Student: The target is an M48 family metallopeptidase, with the sequence: MQIGGQTPVLLVQKYGVENPAVDVRLMKARWGSALTDKKMILLNAELIKAPKYCIDYVVLHELIHFKYNDHSEKFYQMLYSLMPDWEKRKAILDEEIVKDL

The starting nanobody is: EVQLVESGGGLVQPGGSLRLSCAASGFIFRVYYMSWVRQAPGKGLEWIGRIGLSGRTKYNPSLESLVTISRDNSKNTLYLQMNSLRAEDTATYYCAREFDDGHSVIRGEYDYWGQGTTVTVSS

Computed backbone of the complex, before any changes:
């Protein structure tokens, strides 16, 4: 399932990231996970409670891990380049959506 | 290596004010939530407050009127301003980096701590 449409996948295509499989599961501790060895991302089913633009952030974050496996400066440079307001979206998840869970 | 070094502690009279600093190095400071935590002698840890990526703060309700947390990302420094200090505010004060692997829905876990700075409120 491609939550939030095609935007995060399209954004990473020019960096050579192939379209991974998407699975949705209820997860206790995480919004998402990148299983790069399996060419798959997992998304938390609770993301349904979040605005689409927050879901797009989670999807993009996990897709970038196919290029940068850790949260290095290069990871954040790519994230800032593709989604300049990502910090605002993350703050909504961390401070508003988590509170409702 | 990740380092957090607190400073600014000391002896202060009741009713006084004090500003603590926490110098951070070895990580990308601006993308981490940071907290202040204190421990009074013989007591457990008490969370003071947290500051997020945008500078938004959240405080322990019992301390909210006495403290202000701020950060300066250009200096990799976290601050705690304390006012109207009381003897019960005597404690070792720690800064802590909130664990965040970019994926977590869980808040309030800390992976690195400073060694602390001691504040003594006494006349």
């Amino acid at each position: 399932m491609q939550i939030g449409g095609q935007t995060p996948v399209l954004l990473v295509q020019k960096y050579g990231v192939e379209n991974p499989a998407v699975d949705v599961r209820l997860m206790k501790a995480r919004w998402g996970s990148a299983l790069t060895d399996k060419k798959m991302i997992l998304l938390n089913a609770e993301l349904i409670k979040a605005p689409k633009y927050c879901i797009d952030y989670v999807v993009l974050h996990e897709l970038i891990h196919f290029k940068y496996n850790d949260h290095s400066e290069k990871f954040y440079q790519m994230l800032y380049s593709l989604m300049p307001d990502w910090e605002k979206r993350k703050a909504i998840l961390d401070e508003e959506i988590v509170k409702d869970l | 290596e990740v380092q957090l070094v607190e400073s600014g502690g000391g002896l202060v009279q009741p009713g006084g004010s004090l500003r603590l600093s926490c110098a951070a190095s070895g990580f990308i400071f601006r993308v981490y939530y940071m907290s202040w935590v204190r421990q009074a002698p013989g007591k457990g840890l008490e969370w003071i407050g947290r500051i997020g990526l945008s500078g938004r703060t959240k405080y322990n309700p019992s301390l909210e009127s006495l403290v202000t947390i701020s950060r300066d990302n250009s200096k990799n420094t976290l601050y705690l301003q304390m006012n109207s200090l009381r003897a019960e505010d005597t404690a070792t004060y720690y800064c802590a980096r909130e664990f965040d692997d970019g994926h977590s829905v869980i808040r309030g876990e800390y992976d690195y701590w400073g060694q602390g700075t001691t504040v003594t409120v006494s006349s």

All structures and binding outcomes here are computed predictions, not measurements.

Binder V31 in CDR1, numbered sequentially along the chain, rests against target Y76 and W86. Judge V31->L: does predicted binding drop?

Tutor: Yes, it drops. The mutant has no reliably modelled pose, so contacts cannot explain the loss.

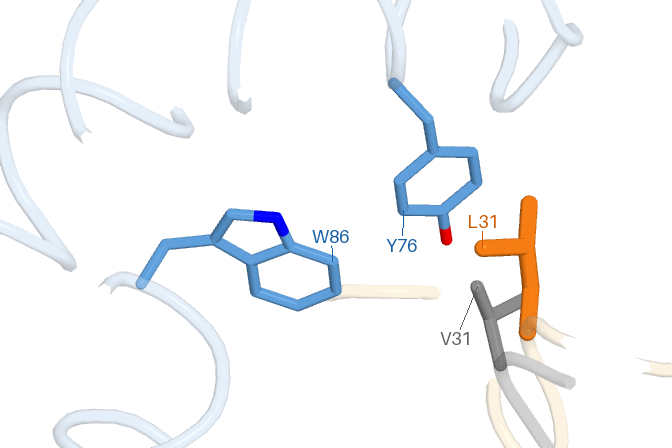
V31->L beside target Y76 and W86, with the old side chain gray, the new one orange and target residues blue. Here and below, any dashes link polar atoms that lie close in one sampled model; only those that persist from model to model count as bonds in the text.

Student: Is predicted binding worse or better with V31->F, replacing the same valine?

Tutor: Worse, again without a trustworthy pose. Both replacements are larger than valine, so space may be tight. V31 stays.

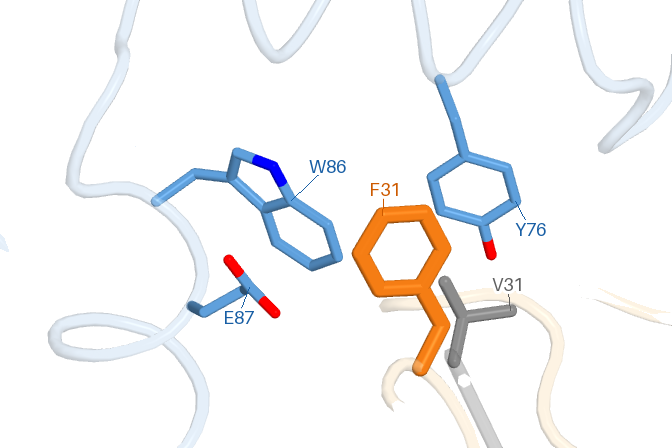
V31->F with target Y76, W86 and E87.

Student: Binder H103 in CDR3 touches target R30 and hydrogen-bonds to E62, H65 and the backbone of W31 and G32. Is H103->Y a predicted gain, loss, or wash?

Tutor: A loss. Its placement is uncertain, though tyrosine may simply be too long.

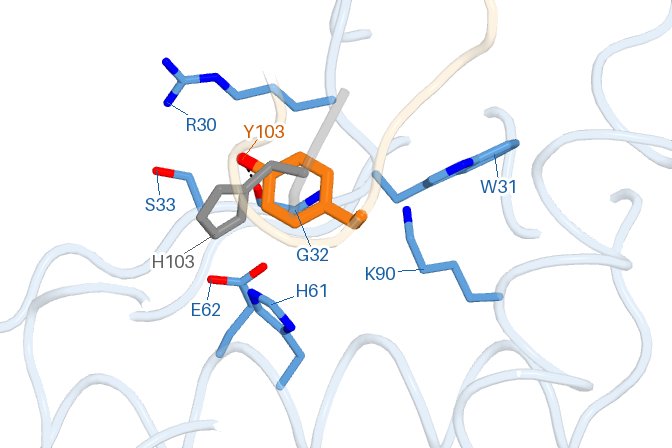
H103->Y among target R30, W31, H61 and E62.

Student: Say whether H103->L raises predicted binding.

Tutor: It does, and this mutant becomes the template for further mutations. L103 keeps the backbone bond to target W31 and nestles among W31, G32, Y57, V58, H61 and E62. Compact hydrophobic filling seems worth more here than histidine's polar bonds.

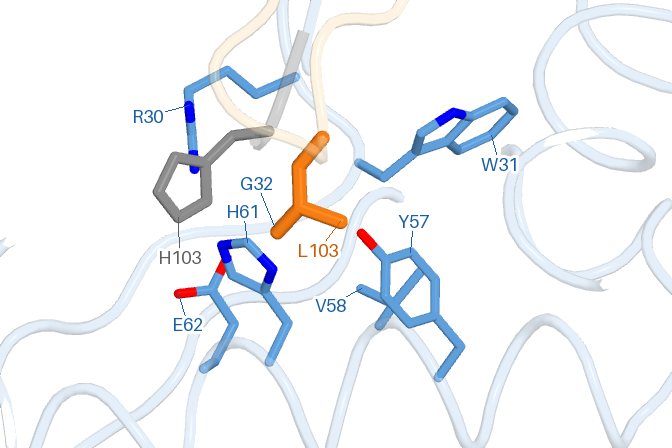
H103->L among target W31, Y57, V58, H61 and E62.

Student: The binder's R30, in CDR1, forms a salt bridge with target E73. Does expected binding drop with R30->K?

Tutor: No, it holds steady, and the template stands. Lysine gives up the bridge and lies against target Y80, suggesting that the charge pair is replaceable.

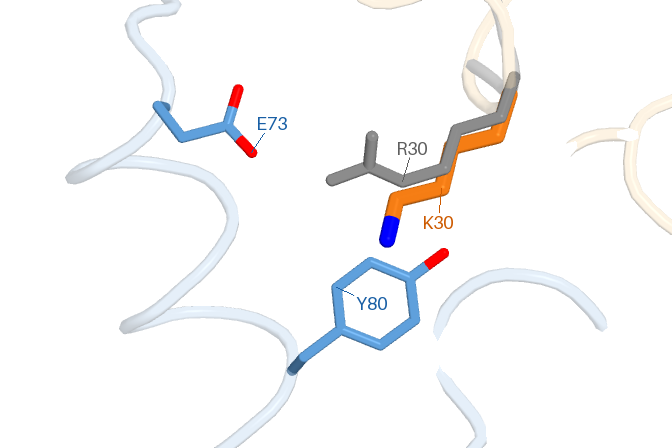
Binder R30->K with target E73 and Y80.

Student: Nearby, binder I28 contacts target E73 and Y76. Is modelled binding worse or better with I28->F?

Tutor: Neither, so I28 remains. Phenylalanine meets target Y76 and Y80, apparently trading one contact for another of similar value.

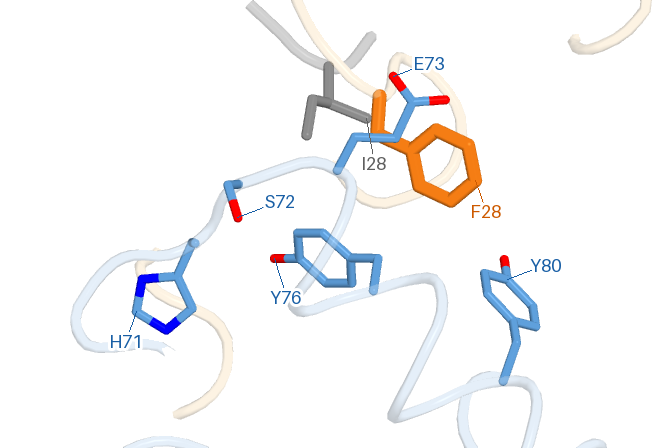
I28->F with target E73, Y76 and Y80.

Student: Binder S104 in CDR3 only grazes target A29, R30, W31 and D94. Quick check on S104->M: predicted gain, loss, or wash?

Tutor: A wash, and serine stays. Methionine brushes the same residues just as lightly, so its extra length seems to find nothing to grip.

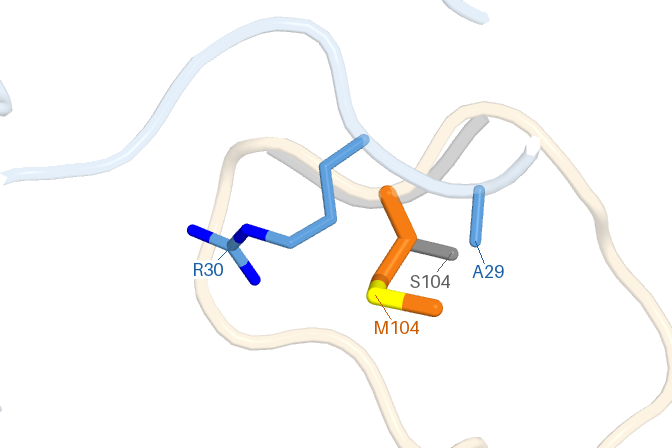
S104->M near target A29 and R30.

Student: Binder R56 in CDR2 lies against target E95 and forms a salt bridge with it. Say whether R56->N raises computed binding.

Tutor: It does, and N56 joins the template. Asparagine still touches E95, now with a hydrogen bond. A short polar side chain may reach this partner at less cost than long, flexible arginine.

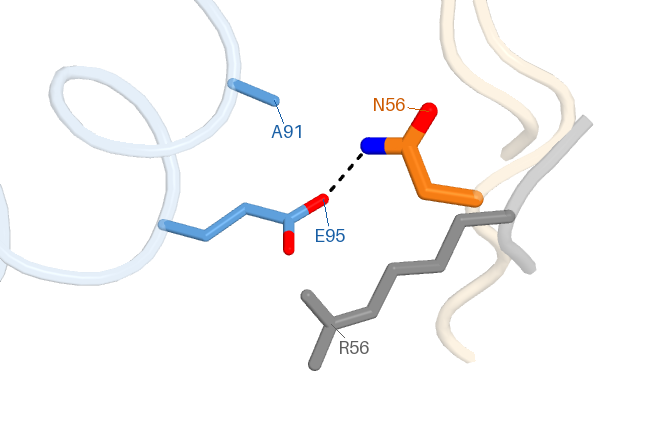
R56->N with target A91 and E95.

Student: Binder I106 in CDR3 sits against target A29. Judge I106->W: does predicted binding fall?

Tutor: Yes, it falls. Tryptophan only skims target K28 and A29. Its broad ring probably cannot settle as closely as isoleucine.

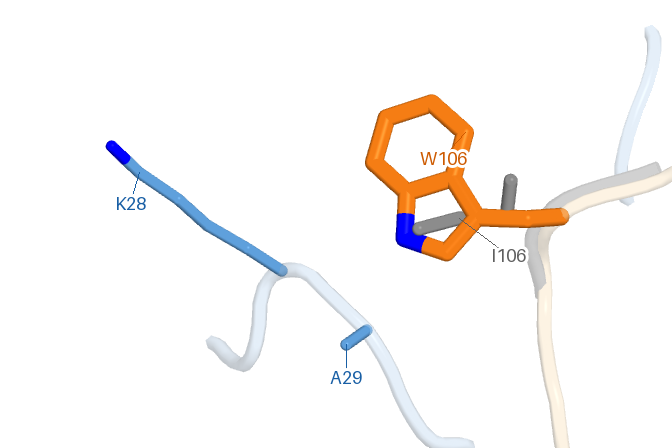
I106->W beside target K28 and A29.

Student: Binder N56 has that hydrogen bond to target E95. Is expected binding worse or better with N56->W?

Tutor: Worse. Tryptophan touches E95 but loses the bond. Together with arginine's result, this suggests a preference for a small polar partner.

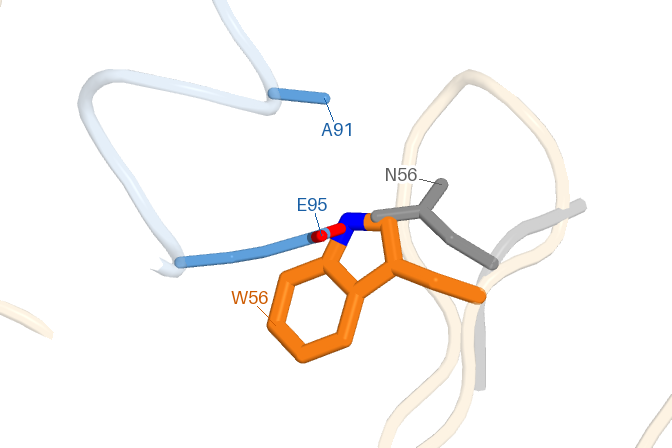
N56->W with target A91 and E95.

Student: Binder S54 in CDR2 makes no lasting contact with the target. Is S54->T a computed gain, loss, or wash?

Tutor: A gain, so the template takes T54. Threonine reaches target E87 and K88, and its added methyl plausibly rests on their nonpolar stems.

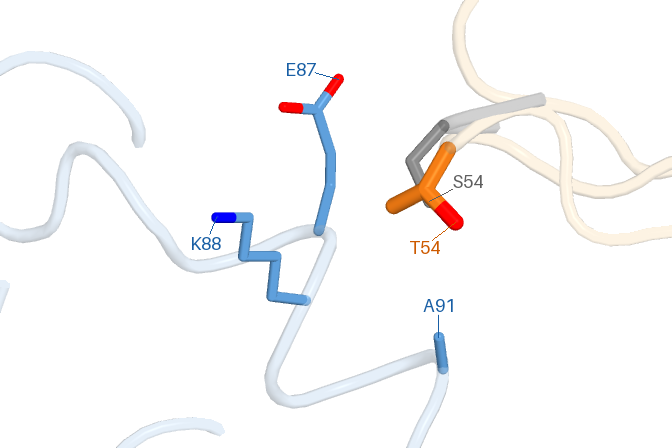
S54->T with target E87, K88 and A91.

Student: Next door, binder L53 leans on target W86, E87 and K90. Say whether L53->D raises predicted binding.

Tutor: It doesn't; it lowers it sharply. Aspartate retains only E87, putting two negative charges together, and binder T54 loses touch with target K88. Repulsion and lost hydrophobic packing probably both contribute.

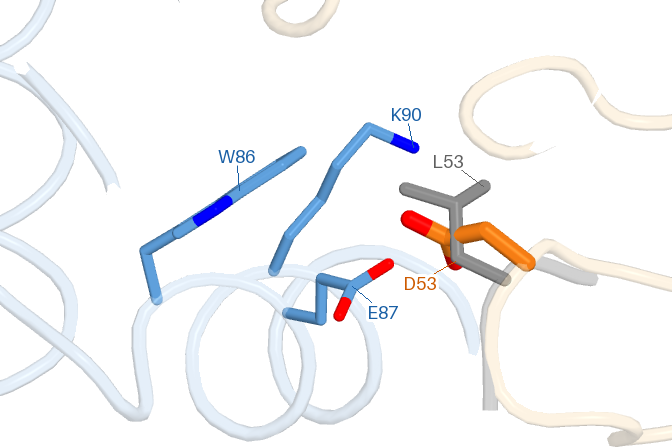
L53->D with target W86, E87 and K90.

Student: Binder L103 fills the pocket lined by target W31, Y57, V58 and their neighbours. Judge L103->R: does modelled binding drop?

Tutor: Yes, steeply. Arginine forms a salt bridge with target E62 and hydrogen bonds to H61, H65 and the G32 backbone. However, it gives up packing against W31, Y57 and V58 and approaches the target's positive R30. As with histidine, polar bonds seem a poor substitute for leucine's fit.

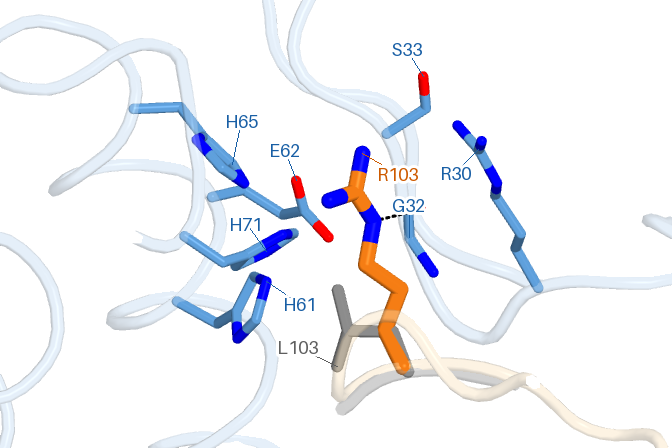
L103->R among target R30, H61, E62 and H65.

Student: Binder R30 pairs with target E73, binder T54 touches target E87 and K88, and binder V105 in CDR3 lies along target A29, R30 and W31. Is predicted binding worse or better with R30->S + T54->I + V105->L?

Tutor: Better, and all three enter the template. S30 loses the salt bridge and only grazes target E87. I54 adds target A91, while L105 adds target L101 and preserves a backbone bond to A29. Wider hydrophobic contact is a plausible reason, but no single mutation can be credited.

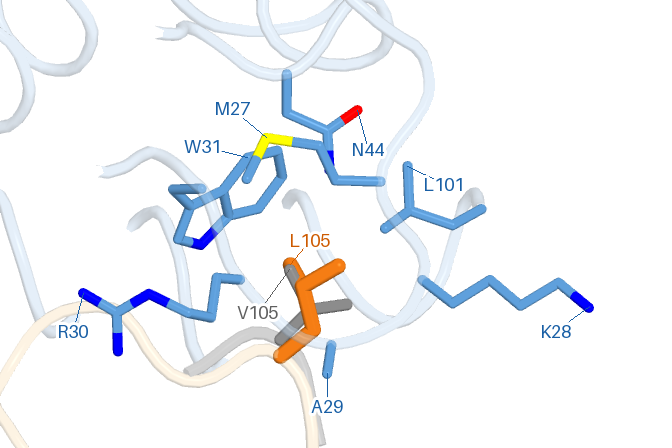
V105->L with target A29, R30, W31 and L101.

Student: Binder R107 in CDR3 forms a salt bridge with target D94 but sits near the target's positive K90. Is R107->S a predicted gain, loss, or wash?

Tutor: A loss. Serine has no stable contact with the target, so the bridge apparently outweighs the repulsion.

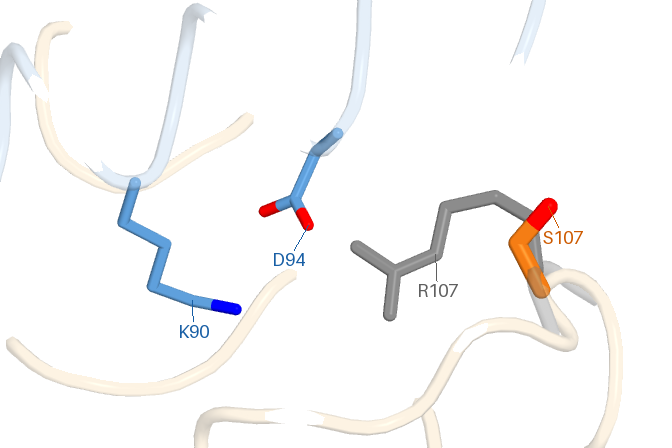
R107->S with target K90 and D94.

Student: Binder D100 in CDR3 mirrors that arrangement, pairing with target K90 close to the target's negative D94. Say whether D100->I raises expected binding.

Tutor: It doesn't; it lowers it greatly. Isoleucine finds no steady partner. Binder D101 and G102 also lose backbone hydrogen bonds to target H71 and Y57, respectively, and binder L103 leaves target G32. The bridge may hold the whole loop in position.

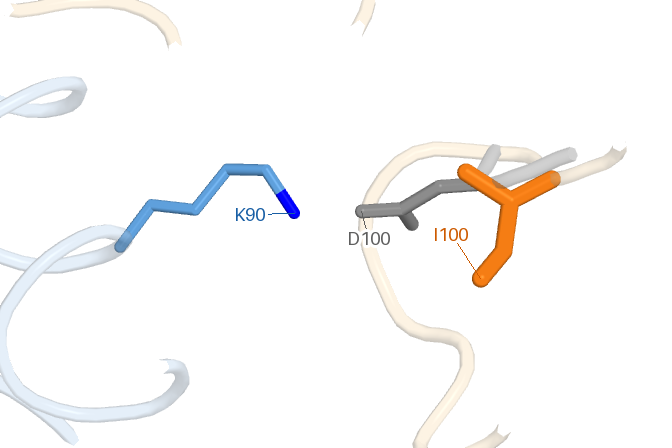
D100->I beside target K90.

Student: Binder Y33 in CDR1 rests on target D94 and hydrogen-bonds to D94 and E95. Judge Y33->F: does predicted binding drop?

Tutor: Yes, it drops. The ring still touches D94, but both bonds vanish with the hydroxyl, which is the likely cause. Binder N56 gains contact with target E95, while binder G102 loses a backbone bond to target K90.

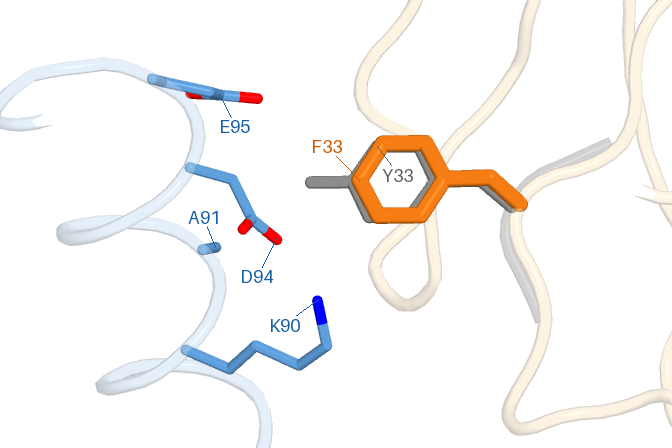
Y33->F with target K90, D94 and E95.

Student: Which design comes out best overall?

Tutor: The template carrying R30->S + S54->I + R56->N + H103->L + V105->L, predicted to bind far better than the start and with a confidently modelled interface. Its sequence is: EVQLVESGGGLVQPGGSLRLSCAASGFIFSVYYMSWVRQAPGKGLEWIGRIGLIGNTKYNPSLESLVTISRDNSKNTLYLQMNSLRAEDTATYYCAREFDDGLSLIRGEYDYWGQGTTVTVSS

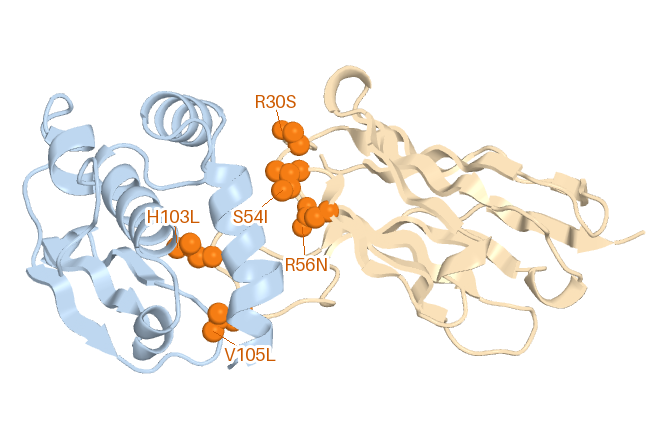
The final complex, with the target pale blue, the binder pale orange and side chains that differ from the start as orange spheres.

Student: What does this target want from a binder?

Tutor: The predictions favor medium-sized hydrophobic side chains in two areas. In CDR3, L103 fills the pocket by target W31, Y57 and V58, while L105 and I106 cover the target loop around A29. In CDR2, L53 and I54 lie along the target helix from W86 to A91.

They also favor specific polar partners: binder D100 for target K90, binder R107 for target D94, the binder's Y33 hydroxyl for target D94 and E95, and a short amide at binder 56 for target E95. Binder positions 28, 30 and 104 appear more tolerant.

The predictions argue against extra bulk at binder 31, tryptophan at 56 or 106, tyrosine or arginine at 103, and negative charge at 53. They also discourage removing the salt bridges at 100 and 107, even though each has a like charge nearby.